# Reading a nanobody interface on Cmr5

The target is Cmr5 from Bacteroidaceae, a protein associated with type III-B CRISPR modules. The site spans helical residues around Gln17, Asp68, His76 and Lys84, with loops at Ser58–Arg60 and Thr86–Ser87.

Target sequence: MKIKNEYIQKAVEALTQSAIVVNEGYNSVFKGYISGLGASIIQAGLLPSVILYENSPSSRDDKGKVIDAIVYMLVHQFQYTGLKDTSLSNYIISEHLNGNEYKLLLDINEALVAIKLALRMFNSQED

Starting nanobody: QVQLQESGGGLVQAGGSLRLSCAASGGTSSFRILAWFRQAPGKAREFAAGIAIIVITTDYEDSVKGRFTISRDNAKNTMYLQMNSLKPEDTAVYYCAAGRIRPASSLRNPEKYDYWGKGTQVTVSS

In silico complex, binder last:
């Protein structure tokens, strides 16, 4: 897979817009959250994994921020404008019913890789 | 503790403009929706304008559409409401609000907002 420079730049925006990155740093738990989401998609499937992350209790360092970063990438890089009106989980259900879930899965995986690479540009911080 | 502080209110003649600011502090990283609500004397608080942060989608109450513009400066944790062509009917206390719920919900529902400012008075004279 070739990661375009524009994807990495957009992922930097996604990390700051989701508040994963604040003042050039991030809580080290987000490395685990991002890798964990990727593994969960493979092991449990896309929709269950997104539901679990999306519905995490809101906090400074909650898993839902990984979903926020992915949504940012899908809307602003991959042009999934339909996500502006719905949750990612509902959007996955709709795309499955329309036969388009595989392309969405590929784009989510590409967003995760870009986010993971972009995170290396910032300072990891412990709580 | 999250705090929202409005500023920029005041007295203005009809046809004039004001720019409201809402400065946020203390745990703002959980915000996913932001809005301005307003309450005229003797009326219920009503939605004026809102923004969903991640998807960057705005919504406006019909009577202010085209005259009001909501915007946000992420670096300063500040939301703005530019109010142009003001009318006496715009006279109200304006409140900024922030919510942690993902934008799958309506921006207009005040129950979706977890944090509220104390309000700033806008008075539009005829």
């Amino acid at each position: 897979m070739k990661i375009k420079n524009e994807y990495i730049q957009k992922a930097v925006e996604a990390l700051t817009q989701s508040a994963i990155v604040v003042n050039e740093g991030y809580n080290s738990v987000f490395k685990g959250y991002i890798s964990g989401l990727g593994a969960s998609i493979i092991q449990a499937g896309l929709l269950p994994s997104v539901i679990l992350y999306e519905n995490s209790p809101s906090s400074r360092d909650d898993k839902g921020k990984v979903i926020d970063a992915i949504v940012y990438m899908l809307v602003h890089q991959f042009q999934y404008t339909g996500l502006k009106d719905t949750s990612l989980s509902n959007y996955i259900i709709s795309e499955h019913l329309n036969g388009n879930e595989y392309k969405l899965l590929l784009d989510i995986n590409e967003a995760l890789v870009a986010i993971k690479l972009a995170l290396r540009m910032f300072n990891s911080q412990e709580d | 503790q999250v705090q929202l502080q409005e500023s920029g209110g005041g007295l203005v003649q009809a046809g004039g403009s004001l720019r409201l600011s809402c400065a946020a502090s203390g745990g703002t990283s959980s915000f996913r929706i932001l809005a301005w609500f307003r309450q005229a004397p003797g009326k219920a608080r009503e939605f004026a304008a809102g923004i969903a942060i991640i998807v960057i989608t705005t919504d406006y109450e019909d009577s202010v559409k085209g005259r009001f513009t909501i915007s946000r400066d992420n670096a300063k944790n500040t939301m703005y409401l530019q109010m142009n062509s003001l009318k006496p009917e715009d006279t109200a206390v304006y409140y900024c609000a922030a919510g942690r719920i993902r934008p799958a919900s309506s921006l207009r529902n005040p129950e979706k907002y977890d944090y509220w400012g104390k309000g700033t008075q806008v008075t539009v004279s005829s």

Numbering runs sequentially along each chain, without an antibody scheme. All structures and outcomes come from comparing computed models, so nothing here is measured. Each round mutates the reference, the best nanobody so far.

## 1. R32K, V55L, R102Y

The nanobody's Arg32 hydrogen-bonds to target Ser58 and forms salt bridges with Asp62 and Asp68. Its Val55 rests on target Lys84, while Arg102 grazes Val71 and Leu88. What does changing all three do?

Prediction: The variant ranks far worse. It cannot be placed reliably, so contacts offer no explanation.

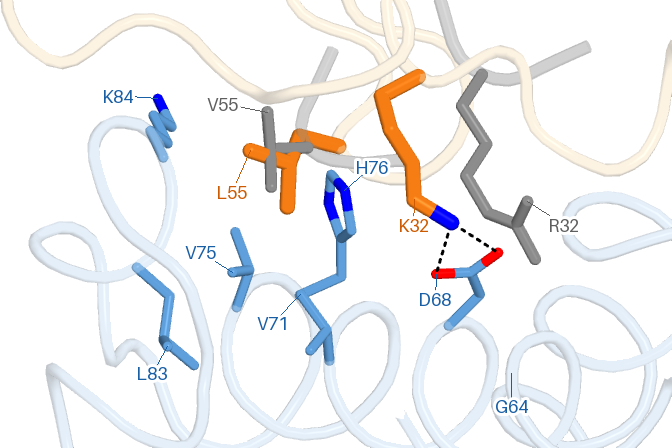
V55L and R32K near target Asp68 and Lys84, with old side chains gray, new ones orange and target residues blue. In every panel, a dashed line is a polar contact in that particular model; the text follows the consensus of the predictions, so the two can differ.

## 2. S30N, I54L, T57N

The nanobody's Ile54 nestles against target Ser18, Asp68, Val71 and Tyr72. Ser30 brushes target Ser59, and Thr57 brushes Lys84. How do leucine and two amides fare?

Prediction: Predicted binding is reduced. Both asparagines add hydrogen bonds, but Leu54 leaves target Val71 and Tyr72 and reaches Gln17. Isoleucine's shape may fit this patch better.

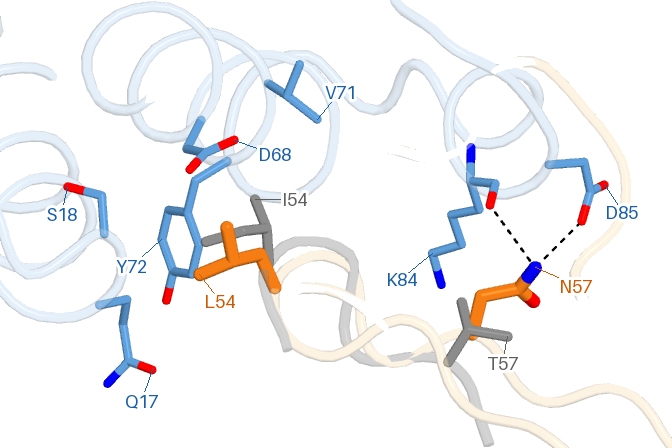
I54L and T57N near target Val71, Tyr72 and Lys84.

## 3. S29W, I54A, T57W

The nanobody's Ser29 hydrogen-bonds to target Lys65. What if it and Thr57 grow while Ile54 shrinks?

Prediction: The design underperforms badly in silico, with no dependable binding mode. Lost packing or added bulk could be responsible.

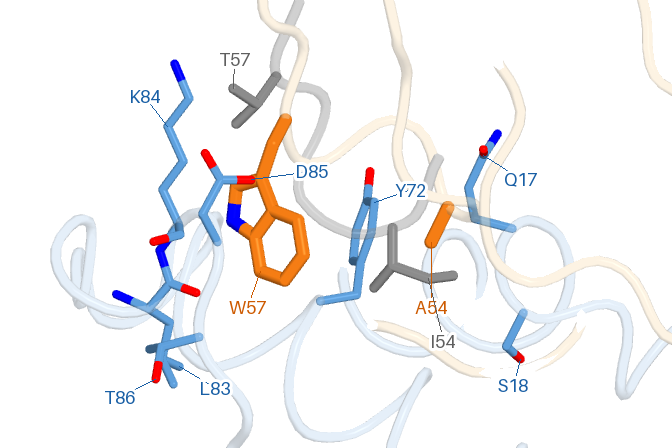
I54A and T57W near target Tyr72 and Lys84.

## 4. S29L, I56L

The nanobody's Ser29 holds target Lys65, and Ile56 leans on His76. What difference do leucines make?

Prediction: The ranking is essentially unchanged, and the reference stays. Leu29 keeps the backbone bond to target Lys65 and Leu56 still meets His76, suggesting that the serine hydroxyl is dispensable.

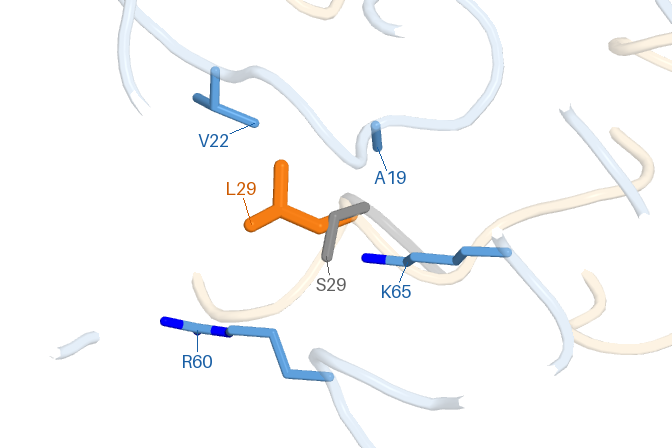
S29L near target Arg60 and Lys65.

## 5. S29G, I54V, T57R

These nanobody positions again face target Lys65, the Val71–Tyr72 patch and Lys84. How do two smaller side chains and a positive charge perform?

Prediction: Predicted binding is sharply reduced, and the placement is uncertain. Valine may underfill the patch, or arginine may repel target Lys84.

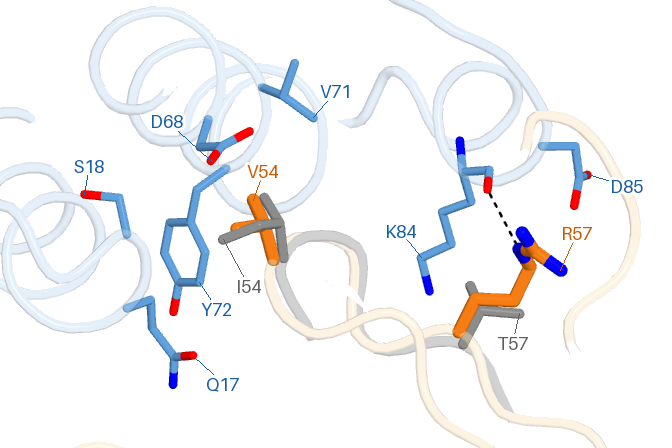
I54V and T57R near target Val71, Tyr72 and Lys84.

## 6. V55T, I56E

The nanobody's Val55 and Ile56 lie against target Lys84 and His76. What happens when both turn polar?

Prediction: Predicted binding is improved, making this the reference. Both contacts persist, and nanobody Thr57, Arg72 and Arg102 gain hydrogen bonds to target Lys84, Gln17 and Glu54, respectively. Polar groups plausibly suit these basic neighbors, though neither mutation is tested alone.

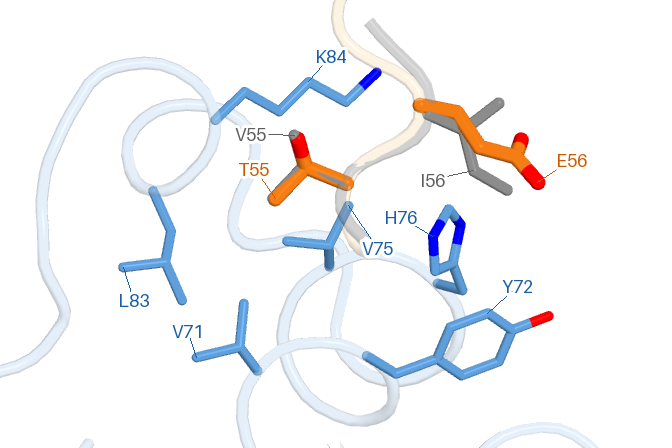
V55T and I56E near target His76 and Lys84.

## 7. T57V, R100Q, R102K

The nanobody's Thr57 bonds to target Lys84, and Arg100 to Ser58. Its Arg102 bonds to the backbones of target Glu54 and Gly64 and pairs with Asp68. Where do these substitutions lead?

Prediction: The variant ranks worse. Val57 and Gln100 lose their hydrogen bonds, and Lys102 keeps only target Glu54. Lysine probably cannot reproduce arginine's spread of donors.

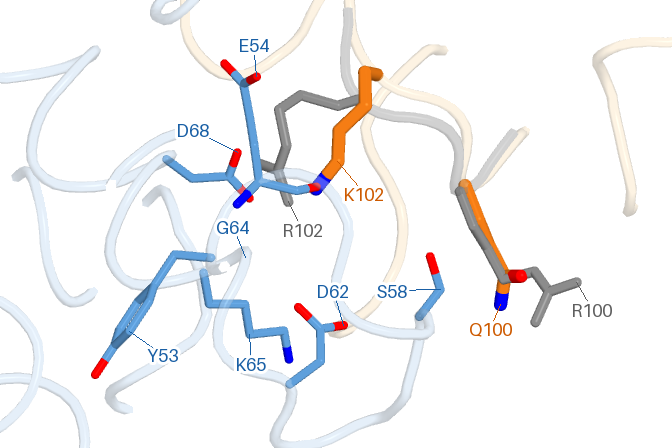
R102K and R100Q near target Glu54, Ser58 and Asp68.

## 8. E56L, R100L, R102P

The nanobody's Glu56 meets target His76, Arg100 meets Ser58, and Arg102 reaches Glu54, Gly64 and Asp68. What follows from removing these charges?

Prediction: The design falls far down the ranking. Leu56 still meets target His76 and Leu100 rests on Pro57 and Ser58, but Pro102 disengages. Losing the Arg102 network is a likely contributor.

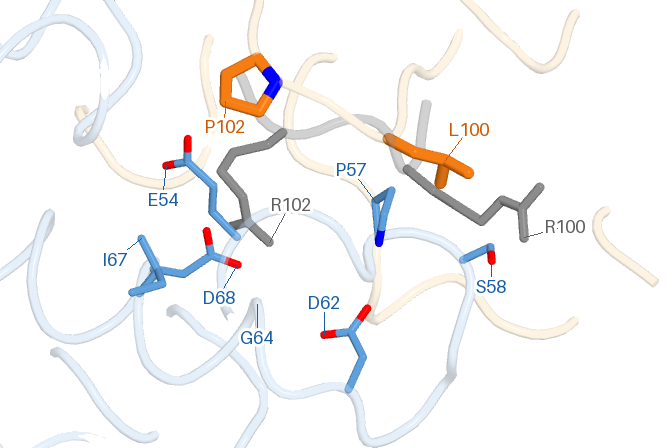
R102P and R100L near target Pro57, Ser58 and Asp68.

## 9. R32K, P103L

The nanobody's Arg32 engages target Ser58, Asp62 and Asp68, while Pro103 skims Ser87. How does this pair compare?

Prediction: Predicted binding is about level, so neither mutation is kept. Lys32 retains only target Asp68, Leu103 meets Thr86, and Arg102 gains Val71, Leu83 and Thr86. Gains and losses may cancel.

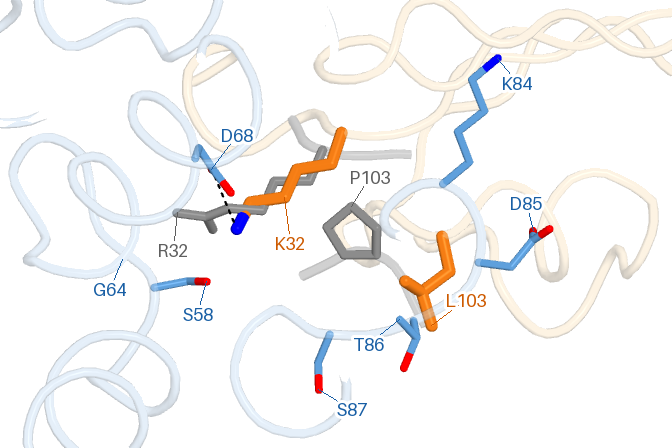
R32K and P103L near target Asp68 and Thr86.

## 10. S30R, I101D, P103L

The nanobody's Ser30 grazes target Ser59 and Lys65, Pro103 skims Ser87, and Ile101 has no stable partner. What do these mutations bring?

Prediction: The variant outperforms the reference in silico and replaces it. Arg30 touches the target only lightly, and Asp101 has no lasting contact. Leu103 covers target Asp85 and Thr86, while Arg102 gains Val71 and the backbones of Leu83 and Thr86. Removing proline may let CDR3 settle, though round 9 shows similar contacts without a gain.

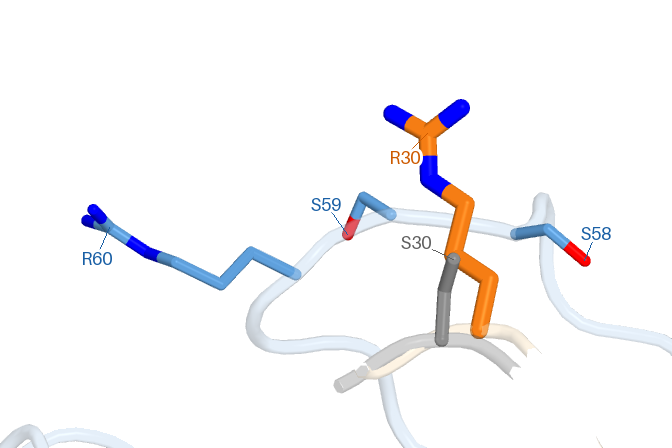
S30R near target Ser58, Ser59 and Arg60.

## 11. R32K, R100L, D114Q

The nanobody's Arg32 now pairs with target Asp68, Arg100 brushes Ser58, and Asp114 lacks a steady partner. Does changing them matter?

Prediction: This design ranks better and becomes the reference. Lys32 keeps the salt bridge, and Glu56 gains a hydrogen bond to target Gln17. The mutated residues' own contacts hardly change, leaving the cause unclear.

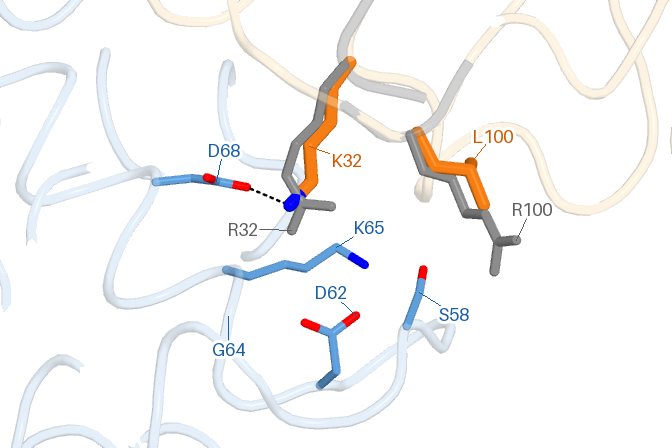
R32K and R100L near target Ser58 and Asp68.

## 12. E56D, L100F, L103R

The nanobody's Glu56 spans target Gln17 and His76, Leu100 brushes Ser58, and Leu103 covers Asp85 and Thr86. How do the replacements fare?

Prediction: Predicted binding is greatly reduced. Arg103 keeps the packing, but Phe100 drifts away, and Asp56 loses target Gln17 and scarcely reaches His76. Aspartate may be too short.

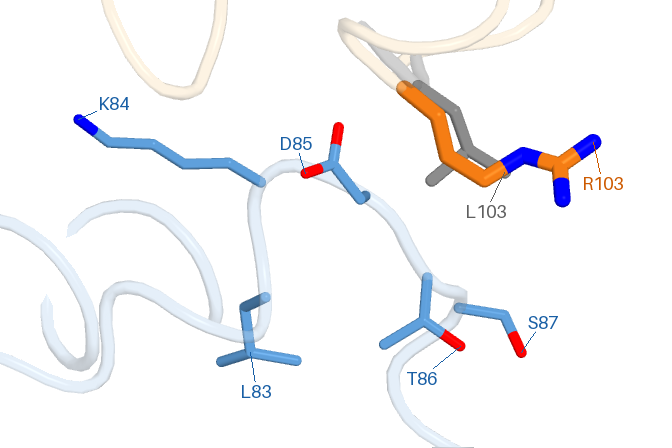
L103R near target Asp85 and Thr86.

## 13. E56S, R102P

The nanobody's Glu56 holds target Gln17 and His76, while Arg102 holds Val71, Leu83 and Thr86. What if both get smaller?

Prediction: The variant underperforms by a wide margin in silico. Ser56 only grazes target His76, Pro102 detaches, and nanobody Ala104 loses its backbone bond to Lys84. Both positions probably need reach, and proline may distort the loop.

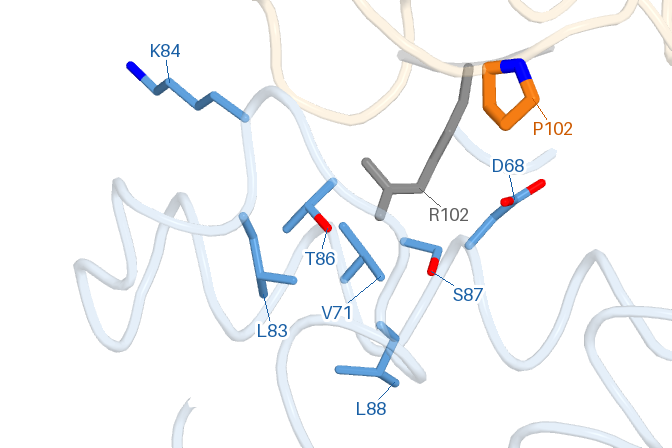
R102P near target Val71, Leu83 and Thr86.

## 14. R30S, K32R, T55V

The nanobody's Arg30 now lies on target Ser58 and Ser59, Lys32 on Asp68, and Thr55 on Lys84. What does restoring the starting residues do?

Prediction: The ranking barely moves, and the reference stands. Ser30 bonds to target Ser59, Arg32 adds Asp62, Val55 keeps Lys84, and Glu56 gains Tyr72. These positions appear to accept either set.

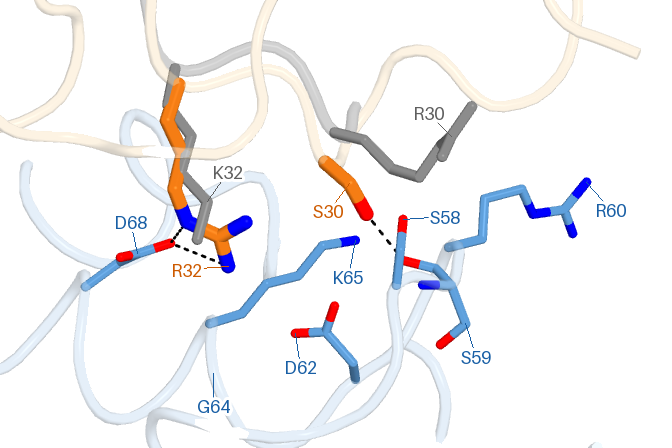
R30S and K32R near target Ser59, Asp62 and Asp68.

## 15. K32R, T55Y, T57S

The nanobody's Lys32 pairs with target Asp68, Thr55 rests on Lys84, and Thr57 grazes it. How does a trio including an aromatic ring perform?

Prediction: It ranks worse. Arg32 keeps target Asp68 and Ser57 loses touch. Tyr55 spreads across target Val71, Val75, Leu83 and Lys84, while Arg102 loses Val71 and Leu83, suggesting competition for the same space.

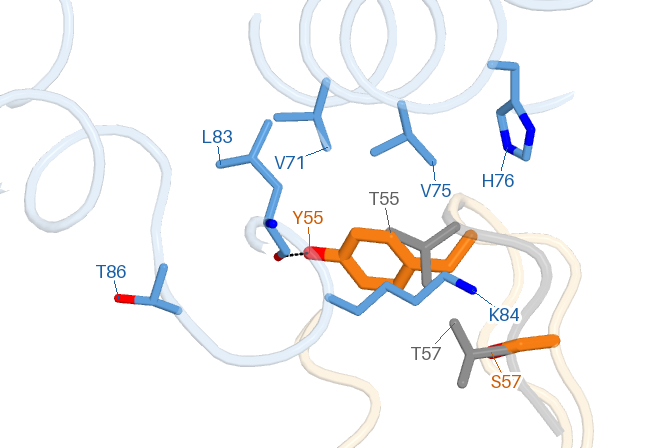
T55Y and T57S near target Val71, Leu83 and Lys84.

## 16. K32Y, S105K

The nanobody's Lys32 forms its salt bridge with target Asp68, and Ser105 skims Lys84 and Asp85. What if the positive charge changes places?

Prediction: Predicted binding is much reduced. The nanobody shifts, Tyr32 trades the salt bridge for a hydrogen bond, and Lys105 finds no stable partner. Target Asp68 probably prefers a cation.

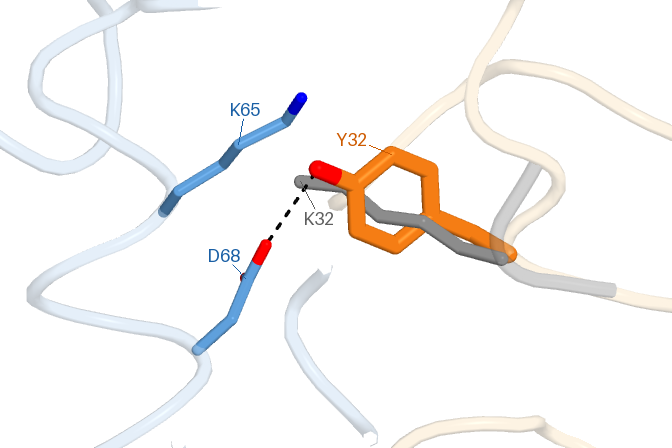
K32Y near target Lys65 and Asp68.

## 17. R30H, R102Y, S105Y

The nanobody's Arg30 contacts target Ser58 and Ser59, Arg102 contacts Val71, Leu83 and Thr86, and Ser105 skims Lys84 and Asp85. How do rings compare?

Prediction: The variant ranks far worse. His30 bonds to target Ser59, but both tyrosines make only glancing contacts, and the bonds from nanobody Glu56 and Ala104 disappear. Tyrosine seems unable to replace the backbone hydrogen bonds of Arg102.

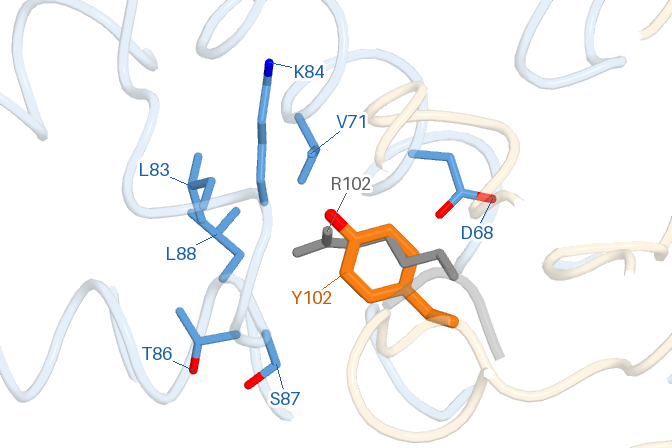
R102Y near target Val71, Leu83 and Thr86.

## What the predictions favor

The best design comes from round 11 and carries S30R, R32K, V55T, I56E, R100L, I101D, P103L and D114Q. It ranks far above the start, with a confidently modelled interface.

Final nanobody: QVQLQESGGGLVQAGGSLRLSCAASGGTSRFKILAWFRQAPGKAREFAAGIAIITETTDYEDSVKGRFTISRDNAKNTMYLQMNSLKPEDTAVYYCAAGLDRLASSLRNPEKYQYWGKGTQVTVSS

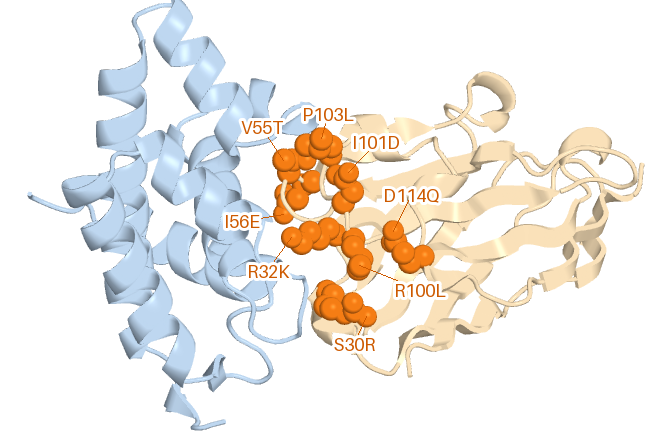
The final complex, with the target pale blue, the nanobody pale orange and mutated side chains as orange spheres.

Because mutations come in groups, individual preferences are inferences. The predictions favor a nanobody with lysine or arginine at 32 facing target Asp68, isoleucine at 54 against Val71 and Tyr72, and a compact threonine or valine at 55 beside Lys84. Glutamate at 56 has the reach for target Gln17 and His76. In CDR3, arginine at 102 bonds to the backbone of target Leu83 and Thr86, leucine at 103 covers Asp85 and Thr86, and the backbone of Ala104 pairs with Lys84.

The models argue against replacing the nanobody's Ile54 or Arg102, shortening Glu56, or putting tyrosine at 32 or 55. Every variant that alters position 54, 57 or 102 ranks worse, even when it adds contacts.